Antibody designs against a TfoX N-terminal domain

The target is a TfoX N-terminal domain-containing protein from the Terrabacteria group: MELQALRQHLEEAAEQAAPGVPLSFRAMFGGLAAYAYGQVFASLSDVGLALKLPAQAQAALLEEAGAKRLQYDPGSPPSKQYVVVPEGFLARPEALAPWVKASLEHVAGLPPKARRR

The starting Fv, with heavy (HC) and light (LC) chains each numbered sequentially: VH: QVQLVQSGAEVKKPGSSVKVSCKASGGTLRSYAISWVRQAPGQGLEWMGWILPFKGRTNYAQKFQGRVIITADESSNTAYMELNSLKSEDTAVYYCAKTRESDEDDGILPFPEGFDIWGQGTMVTVSS VL: DIVLTQTPLSLPVSLGDQASISCRSSQSFEDPVFDDLLHWYLQKPGQSPKLLIYKVSDRASGVPDRFSGSGSGTDFTLKISRVEAEDLGVYFCSQEDNGERATFGAGTKLELK

In silico complex, binder last:
Amino acid sequence: MELQALRQHLEEAAEQAAPGVPLSFRAMFGGLAAYAYGQVFASLSDVGLALKLPAQAQAALLEEAGAKRLQYDPGSPPSKQYVVVPEGFLARPEALAPWVKASLEHVAGLPPKARRR
Amino acid sequence: QVQLVQSGAEVKKPGSSVKVSCKASGGTLRSYAISWVRQAPGQGLEWMGWILPFKGRTNYAQKFQGRVIITADESSNTAYMELNSLKSEDTAVYYCAKTRESDEDDGILPFPEGFDIWGQGTMVTVSS
Amino acid sequence: DIVLTQTPLSLPVSLGDQASISCRSSQSFEDPVFDDLLHWYLQKPGQSPKLLIYKVSDRASGVPDRFSGSGSGTDFTLKISRVEAEDLGVYFCSQEDNGERATFGAGTKLELK
């Protein structure tokens, strides 16, 4: 799926999950990182849309068919924080929004980054 | 500790091509974005392009689009930069460099945080 | 393409002086997450460039605290609180436009008076 389409689906789900929360996007090599509350919460790439989630939400999402831990490089360990959502969720805001909400709530509770100004 | 060791100096004639190698040791090349940067004598630094070795994906500076080919070979842990149709203006030291691993999110996401390890440079002289 | 303009191009100093180098970008990188992809490198004669400061103000590993970076929007500054002989060389600012392309400033030569 094209990065622009992934971004659009994430923005639609985020508006449903947390209306009015500003998102920003930064380039990373091979994709985009999505930010809310000064924190990265999602990764958009050819691997798909991955959400940073608390441990219980990770376990729950991984039970869904097509979900997997983010592994950007197959030679590296899978992420302990990010889960790739099933592709079938992306065009369905009602399926995606609960997970985006969990991700946004998770990162809203993280401490500010030390170098932030 | 990662190190990048480049191939030796080359003297080339105008119109020919050069292929410079950049071998990683102390870590795997596939974990990093690898950039190529050149420096003409007495001049500044000029970025040429990068590669994501695990994907083979490249991005080139507009100036070099169509003349530069950046590749990587995982089996030899080596990146390559090939510059075609050489001119005297291409006389320069050519560096490979790897992107710094981000401290954010255990380094999972490949953010562009500058080039922290550089090869020793390869002098390419283009003269008739 | 983003153009980075460094001033001055040559900065003569005495050891122990404070030094300040400016980098101005043709476009703003500022966003609400704060992180500009603006970096500083030092190149000593006959050596490869060395990363000093990344993301405007973060010191790279092993870089002494006499080096500091600051700035936002289009204006960025590298400061050296007390110049030592090992600090002499050419300083480059650099940016990574959304991770797709990079550009460098022309360099500032820090040299003894």

Every structure and outcome here comes from a computer prediction, not from an experiment.

What do LC D31Y, P32M and N98S do together? LC Asp31 grazes target Arg26, the backbone of LC Pro32 hydrogen-bonds to target Arg116, and LC Asn98 rests on target Ala27. Predicted binding is essentially unchanged, so the starting design remains the incumbent. The methionine takes up packing on Ala27, while the tyrosine and serine make only glancing contacts. New packing, including LC Glu100 against target Met28 and Phe29, may offset the lost hydrogen bond.

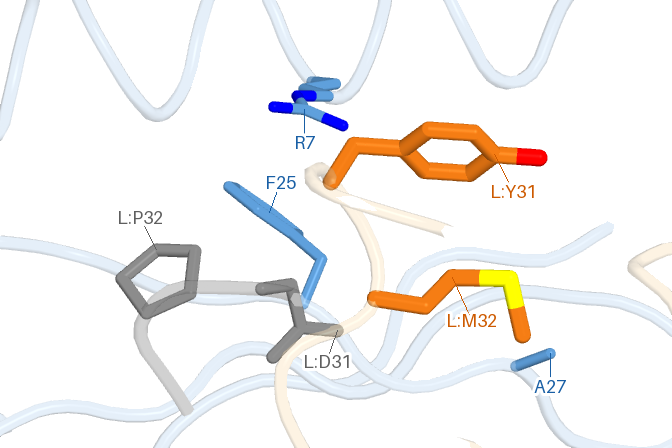
LC P32M and D31Y near target Arg7, Phe25 and Ala27, with the old binder overlaid on the new pose, old side chains gray, new ones orange and target residues blue. Throughout, dashed lines are the polar contacts of just the one model drawn; only those that persist from model to model count as bonds in the text.

How do LC F29Y and V33T fare? LC Phe29 has no lasting target contact, and LC Val33 lies against target Arg26 and Tyr35. Predicted affinity rises, and both swaps enter the incumbent. The tyrosine stays off the target and the threonine only brushes target Ser24, so the contacts do not explain the gain.

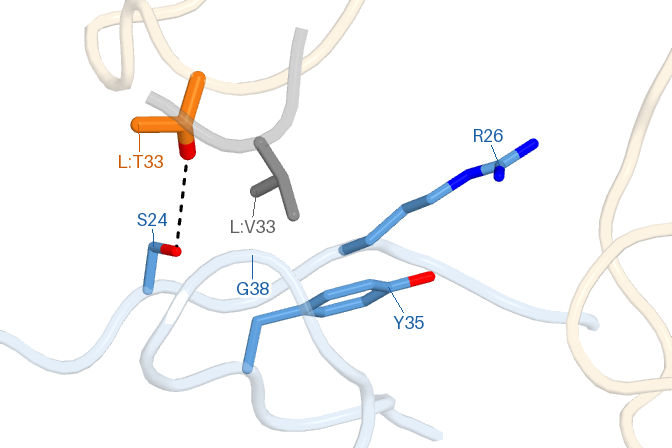
LC V33T with target Ser24, Arg26, Tyr35 and Gly38.

What happens with HC L109I and F111L, both in CDR-H3? HC Leu109 contacts target Met28, Ser43 and Tyr72, while HC Phe111 covers target Arg26, Met28 and Ala33. The modelled interface deteriorates, and the incumbent stays. The isoleucine packs on target Tyr82 instead, and the leucine makes only light contacts. Loosening both grips on Met28 at once is a plausible cause.

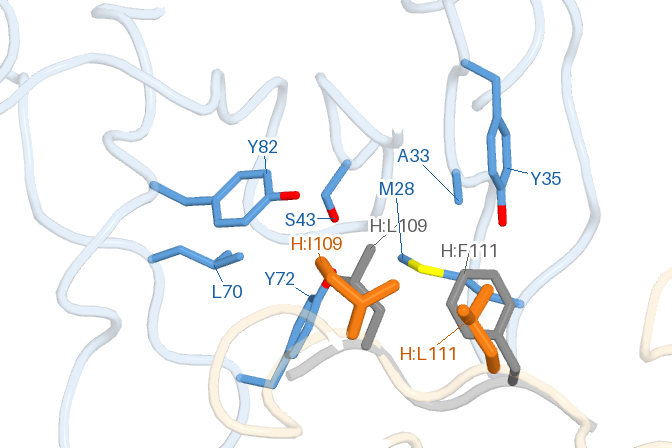
HC L109I and F111L with target Met28, Ala33, Tyr35, Ser43, Tyr72 and Tyr82.

What about HC E113W with LC D58G? HC Glu113 forms a salt bridge with target Arg26, and LC Asp58 just reaches target Arg116. The predicted effect is negative, and the pair is dropped. The tryptophan finds no stable partner, HC Phe111 loses its packing on Arg26, and the glycine remains peripheral. Removing the arginine's acidic partner probably contributes.

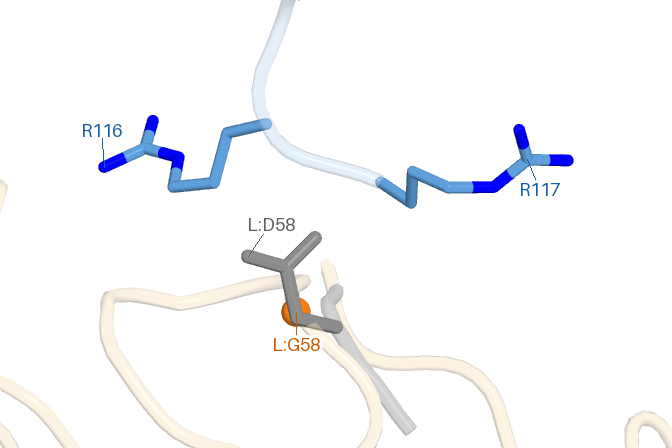
LC D58G beside target Arg116 and Arg117.

How does the design respond to LC D58T and R59E? LC Asp58 has that faint contact with target Arg116, and LC Arg59 has no regular partner. Predicted binding holds level, leaving the incumbent in place. The threonine skims Arg116 and the glutamate engages nothing, suggesting that this part of CDR-L2 contributes little.

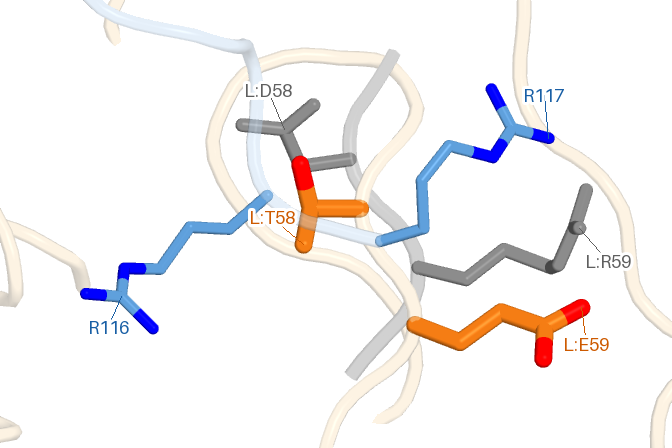
LC D58T and R59E near target Arg116 and Arg117.

What comes of HC I108R, HC L109V and LC F34Y? HC Ile108 sits on target Gln81 and Tyr82, HC Leu109 on Met28, Ser43 and Tyr72, and LC Phe34 on target Ser24, Phe25 and Arg26. The combination is predicted to weaken binding and is set aside. The binder shifts, leaving the arginine grazing target Ser76 and Pro77 and the tyrosine grazing Ala27, while the valine packs on Met28, Phe29 and Tyr72. Hydrogen bonds to target Tyr35 and Tyr82 disappear. A charged side chain may suit the Tyr82 surface poorly, though no swap is isolated.

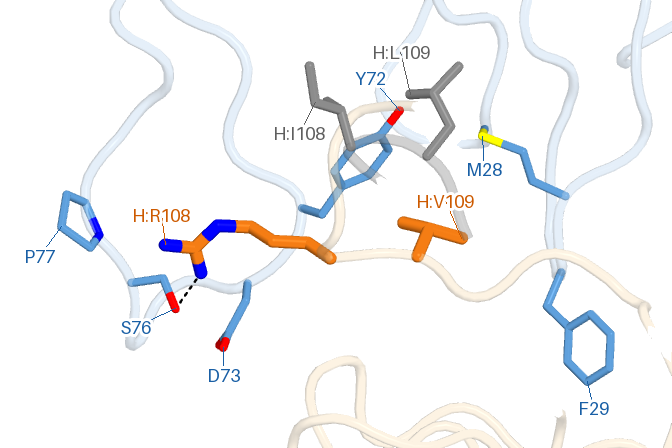
HC L109V and I108R with target Met28, Phe29, Tyr72, Asp73, Ser76 and Pro77, the old binder overlaid on the new pose.

Where do HC P112Y and LC F34S lead? HC Pro112 leans on target Phe29, and LC Phe34 lies along target Ser24 to Arg26. Predicted affinity falls, so neither is kept. The tyrosine still contacts Phe29, but the small serine loses the target altogether. Missing aromatic packing could account for this, as could losing proline's restraint on the loop.

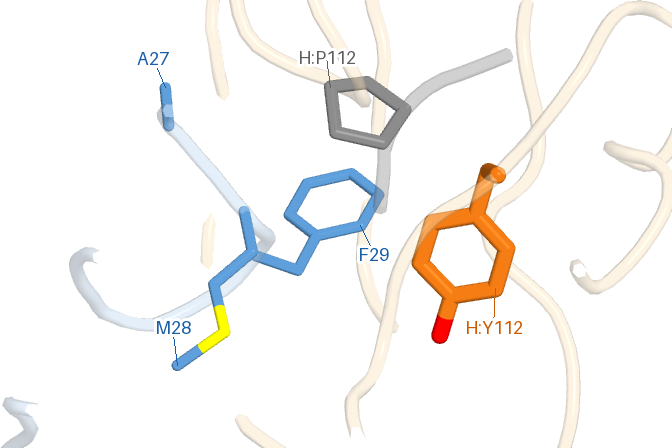
HC P112Y with target Ala27, Met28 and Phe29.

What follows from HC D105W and F111D? HC Asp105 pairs with target Lys52, hydrogen-bonds to Tyr82 and packs on Val40 and Tyr82, while HC Phe111 covers Arg26, Met28 and Ala33. Predicted binding is reduced, and the incumbent stands. In an altered pose, the tryptophan merely brushes target Ser76 and the aspartate retains only Met28. The backbone hydrogen bond from HC Pro110 to target Phe29 also goes. Removing an acid from a polar site while placing one on a largely nonpolar patch likely outweighs the hydrogen bonds gained elsewhere.

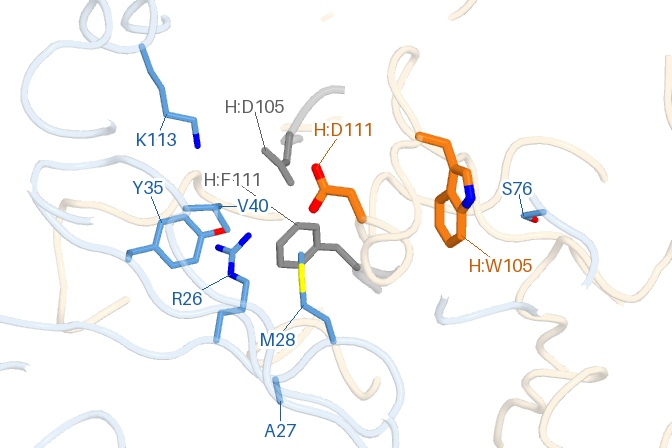
HC F111D and D105W with target Arg26, Met28, Tyr35, Val40, Ser76 and Lys113.

How do HC E104Y, HC I108L and LC N98D play out? HC Glu104 hydrogen-bonds to target Tyr35 and pairs with Lys113, HC Ile108 contacts Gln81 and Tyr82, and LC Asn98 skims Ala27 and Met28. The modelled interface improves, and this design becomes the incumbent. The pose moves, with the tyrosine lying against target Lys113 and Arg115 and the leucine bridging Met28 and Tyr82. The new aspartate stays marginal. HC Asp103 gains a salt bridge to Arg115, although HC Asp105 gives up Lys52 and Tyr82. Fuller coverage of Met28 and the target's basic tail may together explain the gain.

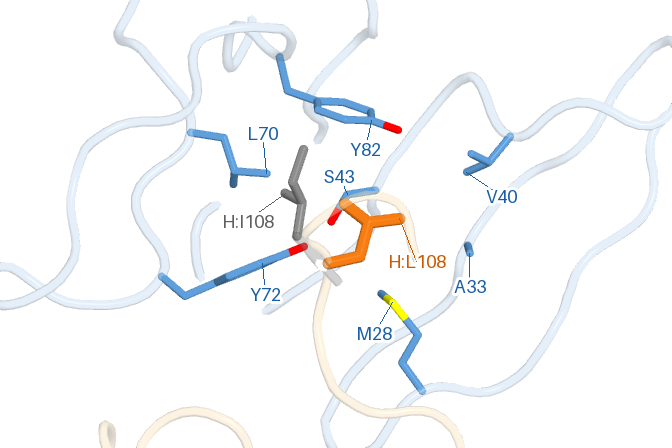
HC I108L with target Met28, Ala33, Val40, Ser43, Leu70, Tyr72 and Tyr82.

What is the effect of HC Y104L, HC L109Q and LC E96L? HC Tyr104 rests on target Lys113 and Arg115, HC Leu109 on Met28, Gly30 and Tyr72, and LC Glu96 lightly touches target Phe29. Predicted affinity falls sharply, and all three are discarded. The binder repositions, and neither new leucine holds the target. The glutamine keeps Met28 and Tyr72, hydrogen-bonding to the latter, but loses Gly30. HC Asp103 releases Arg115, and the return of HC Asp105 to Lys52 apparently cannot compensate.

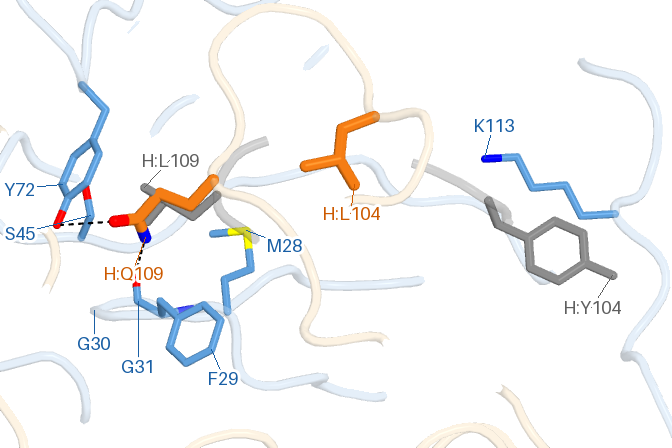
HC L109Q and Y104L with target Met28, Phe29, Gly30, Tyr72 and Lys113.

And HC Y104F with L109V? The outgoing tyrosine lies on target Lys113 and Arg115, and the leucine on Met28, Gly30 and Tyr72. The predicted effect is strongly negative, so the incumbent remains. The phenylalanine keeps both contacts and adds target Val40, but the shorter valine misses Gly30. HC Leu108 also leaves Met28, and HC Asp103 stops packing on Arg115. These modest changes hardly explain so large a drop, which could stem from the missing hydroxyl or the shorter side chain.

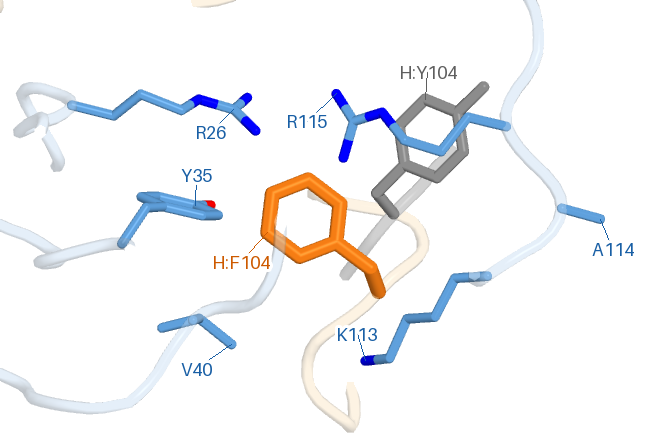
HC Y104F with target Arg26, Tyr35, Val40, Lys113, Ala114 and Arg115.

What do HC K55N, Y104R and L109F bring? HC Lys55 pairs with target Asp46 and hydrogen-bonds to the Tyr72 backbone, HC Tyr104 contacts Lys113 and Arg115, and HC Leu109 contacts Met28, Gly30 and Tyr72. Predicted binding is greatly reduced, and none is adopted. The pose changes, the asparagine scarcely reaches Asp46, and the arginine has no stable contact, perhaps repelled by the basic tail. The phenylalanine meets target Phe29 and Tyr72 but leaves Met28 and Gly30. Several anchors loosen together, probably compounding the loss.

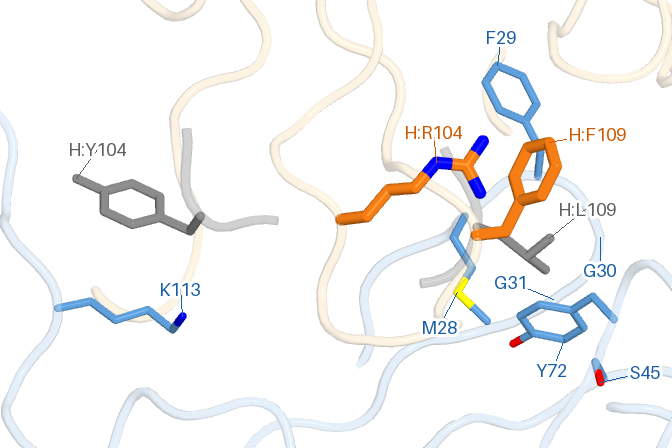
HC L109F and Y104R with target Met28, Phe29, Gly30, Tyr72 and Lys113.

What results from HC T28S with LC F34Y? HC Thr28 makes no persistent contact, and LC Phe34 now only grazes target Ala27. The pair is predicted to strengthen binding and joins the incumbent. The serine stays clear of the target, while the tyrosine settles onto Ala27, a possible source of the gain. F34Y appeared earlier in a design that lost ground, so any benefit seems to depend on the pose and accompanying swaps.

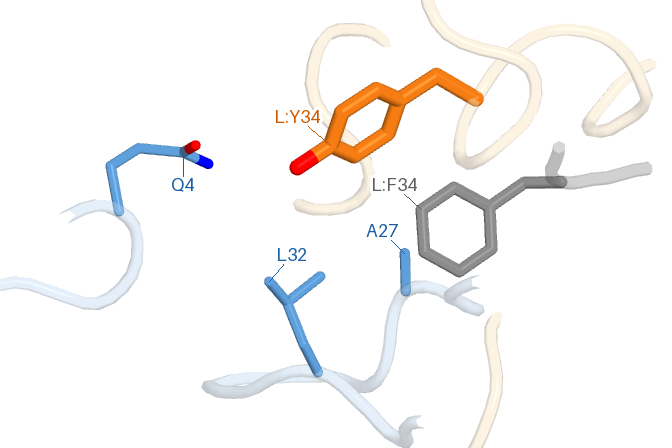
LC F34Y with target Gln4, Ala27 and Leu32, the old binder overlaid on the new pose.

How do HC T99N, HC F111T and LC E100W compare? HC Thr99 contacts target Phe29, HC Phe111 covers Arg26, Met28 and Ala33, and LC Glu100 brushes target Leu3 and Gly30. The modelled interface deteriorates badly, and the incumbent is retained. The asparagine keeps Phe29, the threonine keeps only Met28, and the tryptophan spreads across target Ala27 to Gly30. The binder shifts, and HC Phe54 loses target Tyr72 and Asp73. The bulky tryptophan may gain its contacts by displacing the heavy chain.

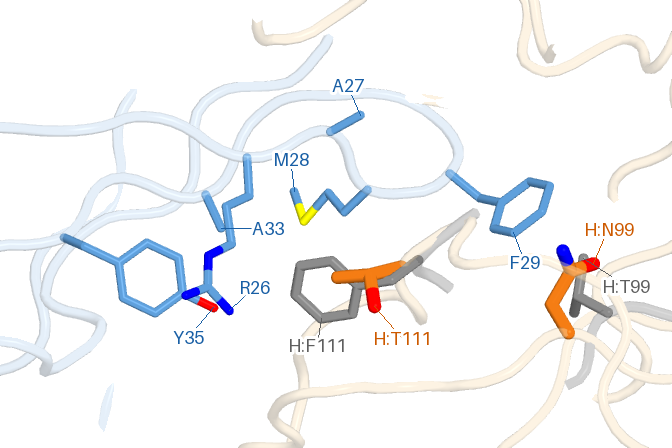
HC F111T and T99N with target Arg26, Ala27, Met28, Phe29, Ala33 and Tyr35.

What happens with HC D103G, HC F111L and LC K55R? HC Asp103 pairs with target Arg115 and shares a backbone hydrogen bond with Arg116, HC Phe111 covers Arg26, Met28 and Ala33, and LC Lys55 sits near the like-charged Arg26. Predicted affinity barely moves, and the incumbent stays. The glycine loses the tail and the leucine holds only Met28, but the arginine packs on Arg26 and HC Asp105 engages Lys52 and Tyr82. These gains may balance the losses, so leucine at HC 111 appears tolerable in some settings.

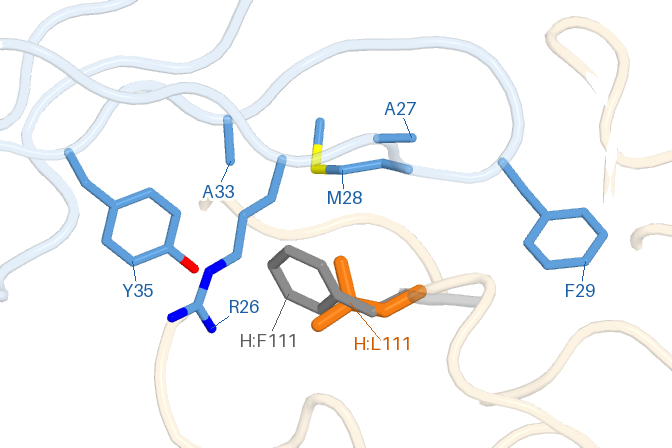
HC F111L with target Arg26, Ala27, Met28, Phe29, Ala33 and Tyr35.

The best design overall carries HC T28S, E104Y and I108L with LC F29Y, V33T, F34Y and N98D. Its interface is confidently modelled, and predicted binding is far stronger than at the start: VH: QVQLVQSGAEVKKPGSSVKVSCKASGGSLRSYAISWVRQAPGQGLEWMGWILPFKGRTNYAQKFQGRVIITADESSNTAYMELNSLKSEDTAVYYCAKTRESDYDDGLLPFPEGFDIWGQGTMVTVSS VL: DIVLTQTPLSLPVSLGDQASISCRSSQSYEDPTYDDLLHWYLQKPGQSPKLLIYKVSDRASGVPDRFSGSGSGTDFTLKISRVEAEDLGVYFCSQEDDGERATFGAGTKLELK

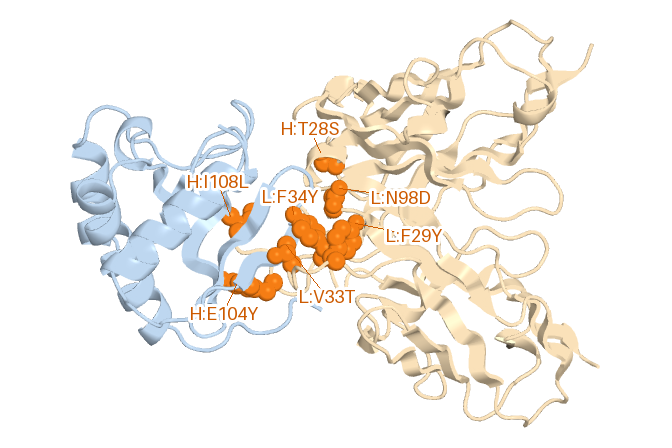
The whole final complex, with the target pale blue, the binder pale orange and side chains that differ from the start as orange spheres.

What does this target want from a binder? The predictions favor nonpolar coverage of its Met28 and Phe29. HC Leu108, Leu109, Phe111 and Pro112 surround Met28, while HC Ala33, Trp50, Leu52 and Thr99 enclose Phe29, whose backbone bonds to HC Pro110. Nearby, LC Thr33 hydrogen-bonds to target Arg7 and the Phe25 backbone, and LC Tyr34 covers Ala27.

Around this core, the predictions favor complementary charges. HC Arg30 and Lys55 meet target Asp73 and Asp46, HC Glu113 meets Arg26, and HC Asp106 meets Lys52. HC Glu101, Asp103 and Asp105 line the arginine tail, with HC Tyr104 against Lys113.

They argue against replacing HC Leu109 or Tyr104, putting small polar residues at HC 111 or arginine at HC 108, and trading salt bridges for bulky tryptophans. Because swaps always come in groups, these preferences remain inferences about each position.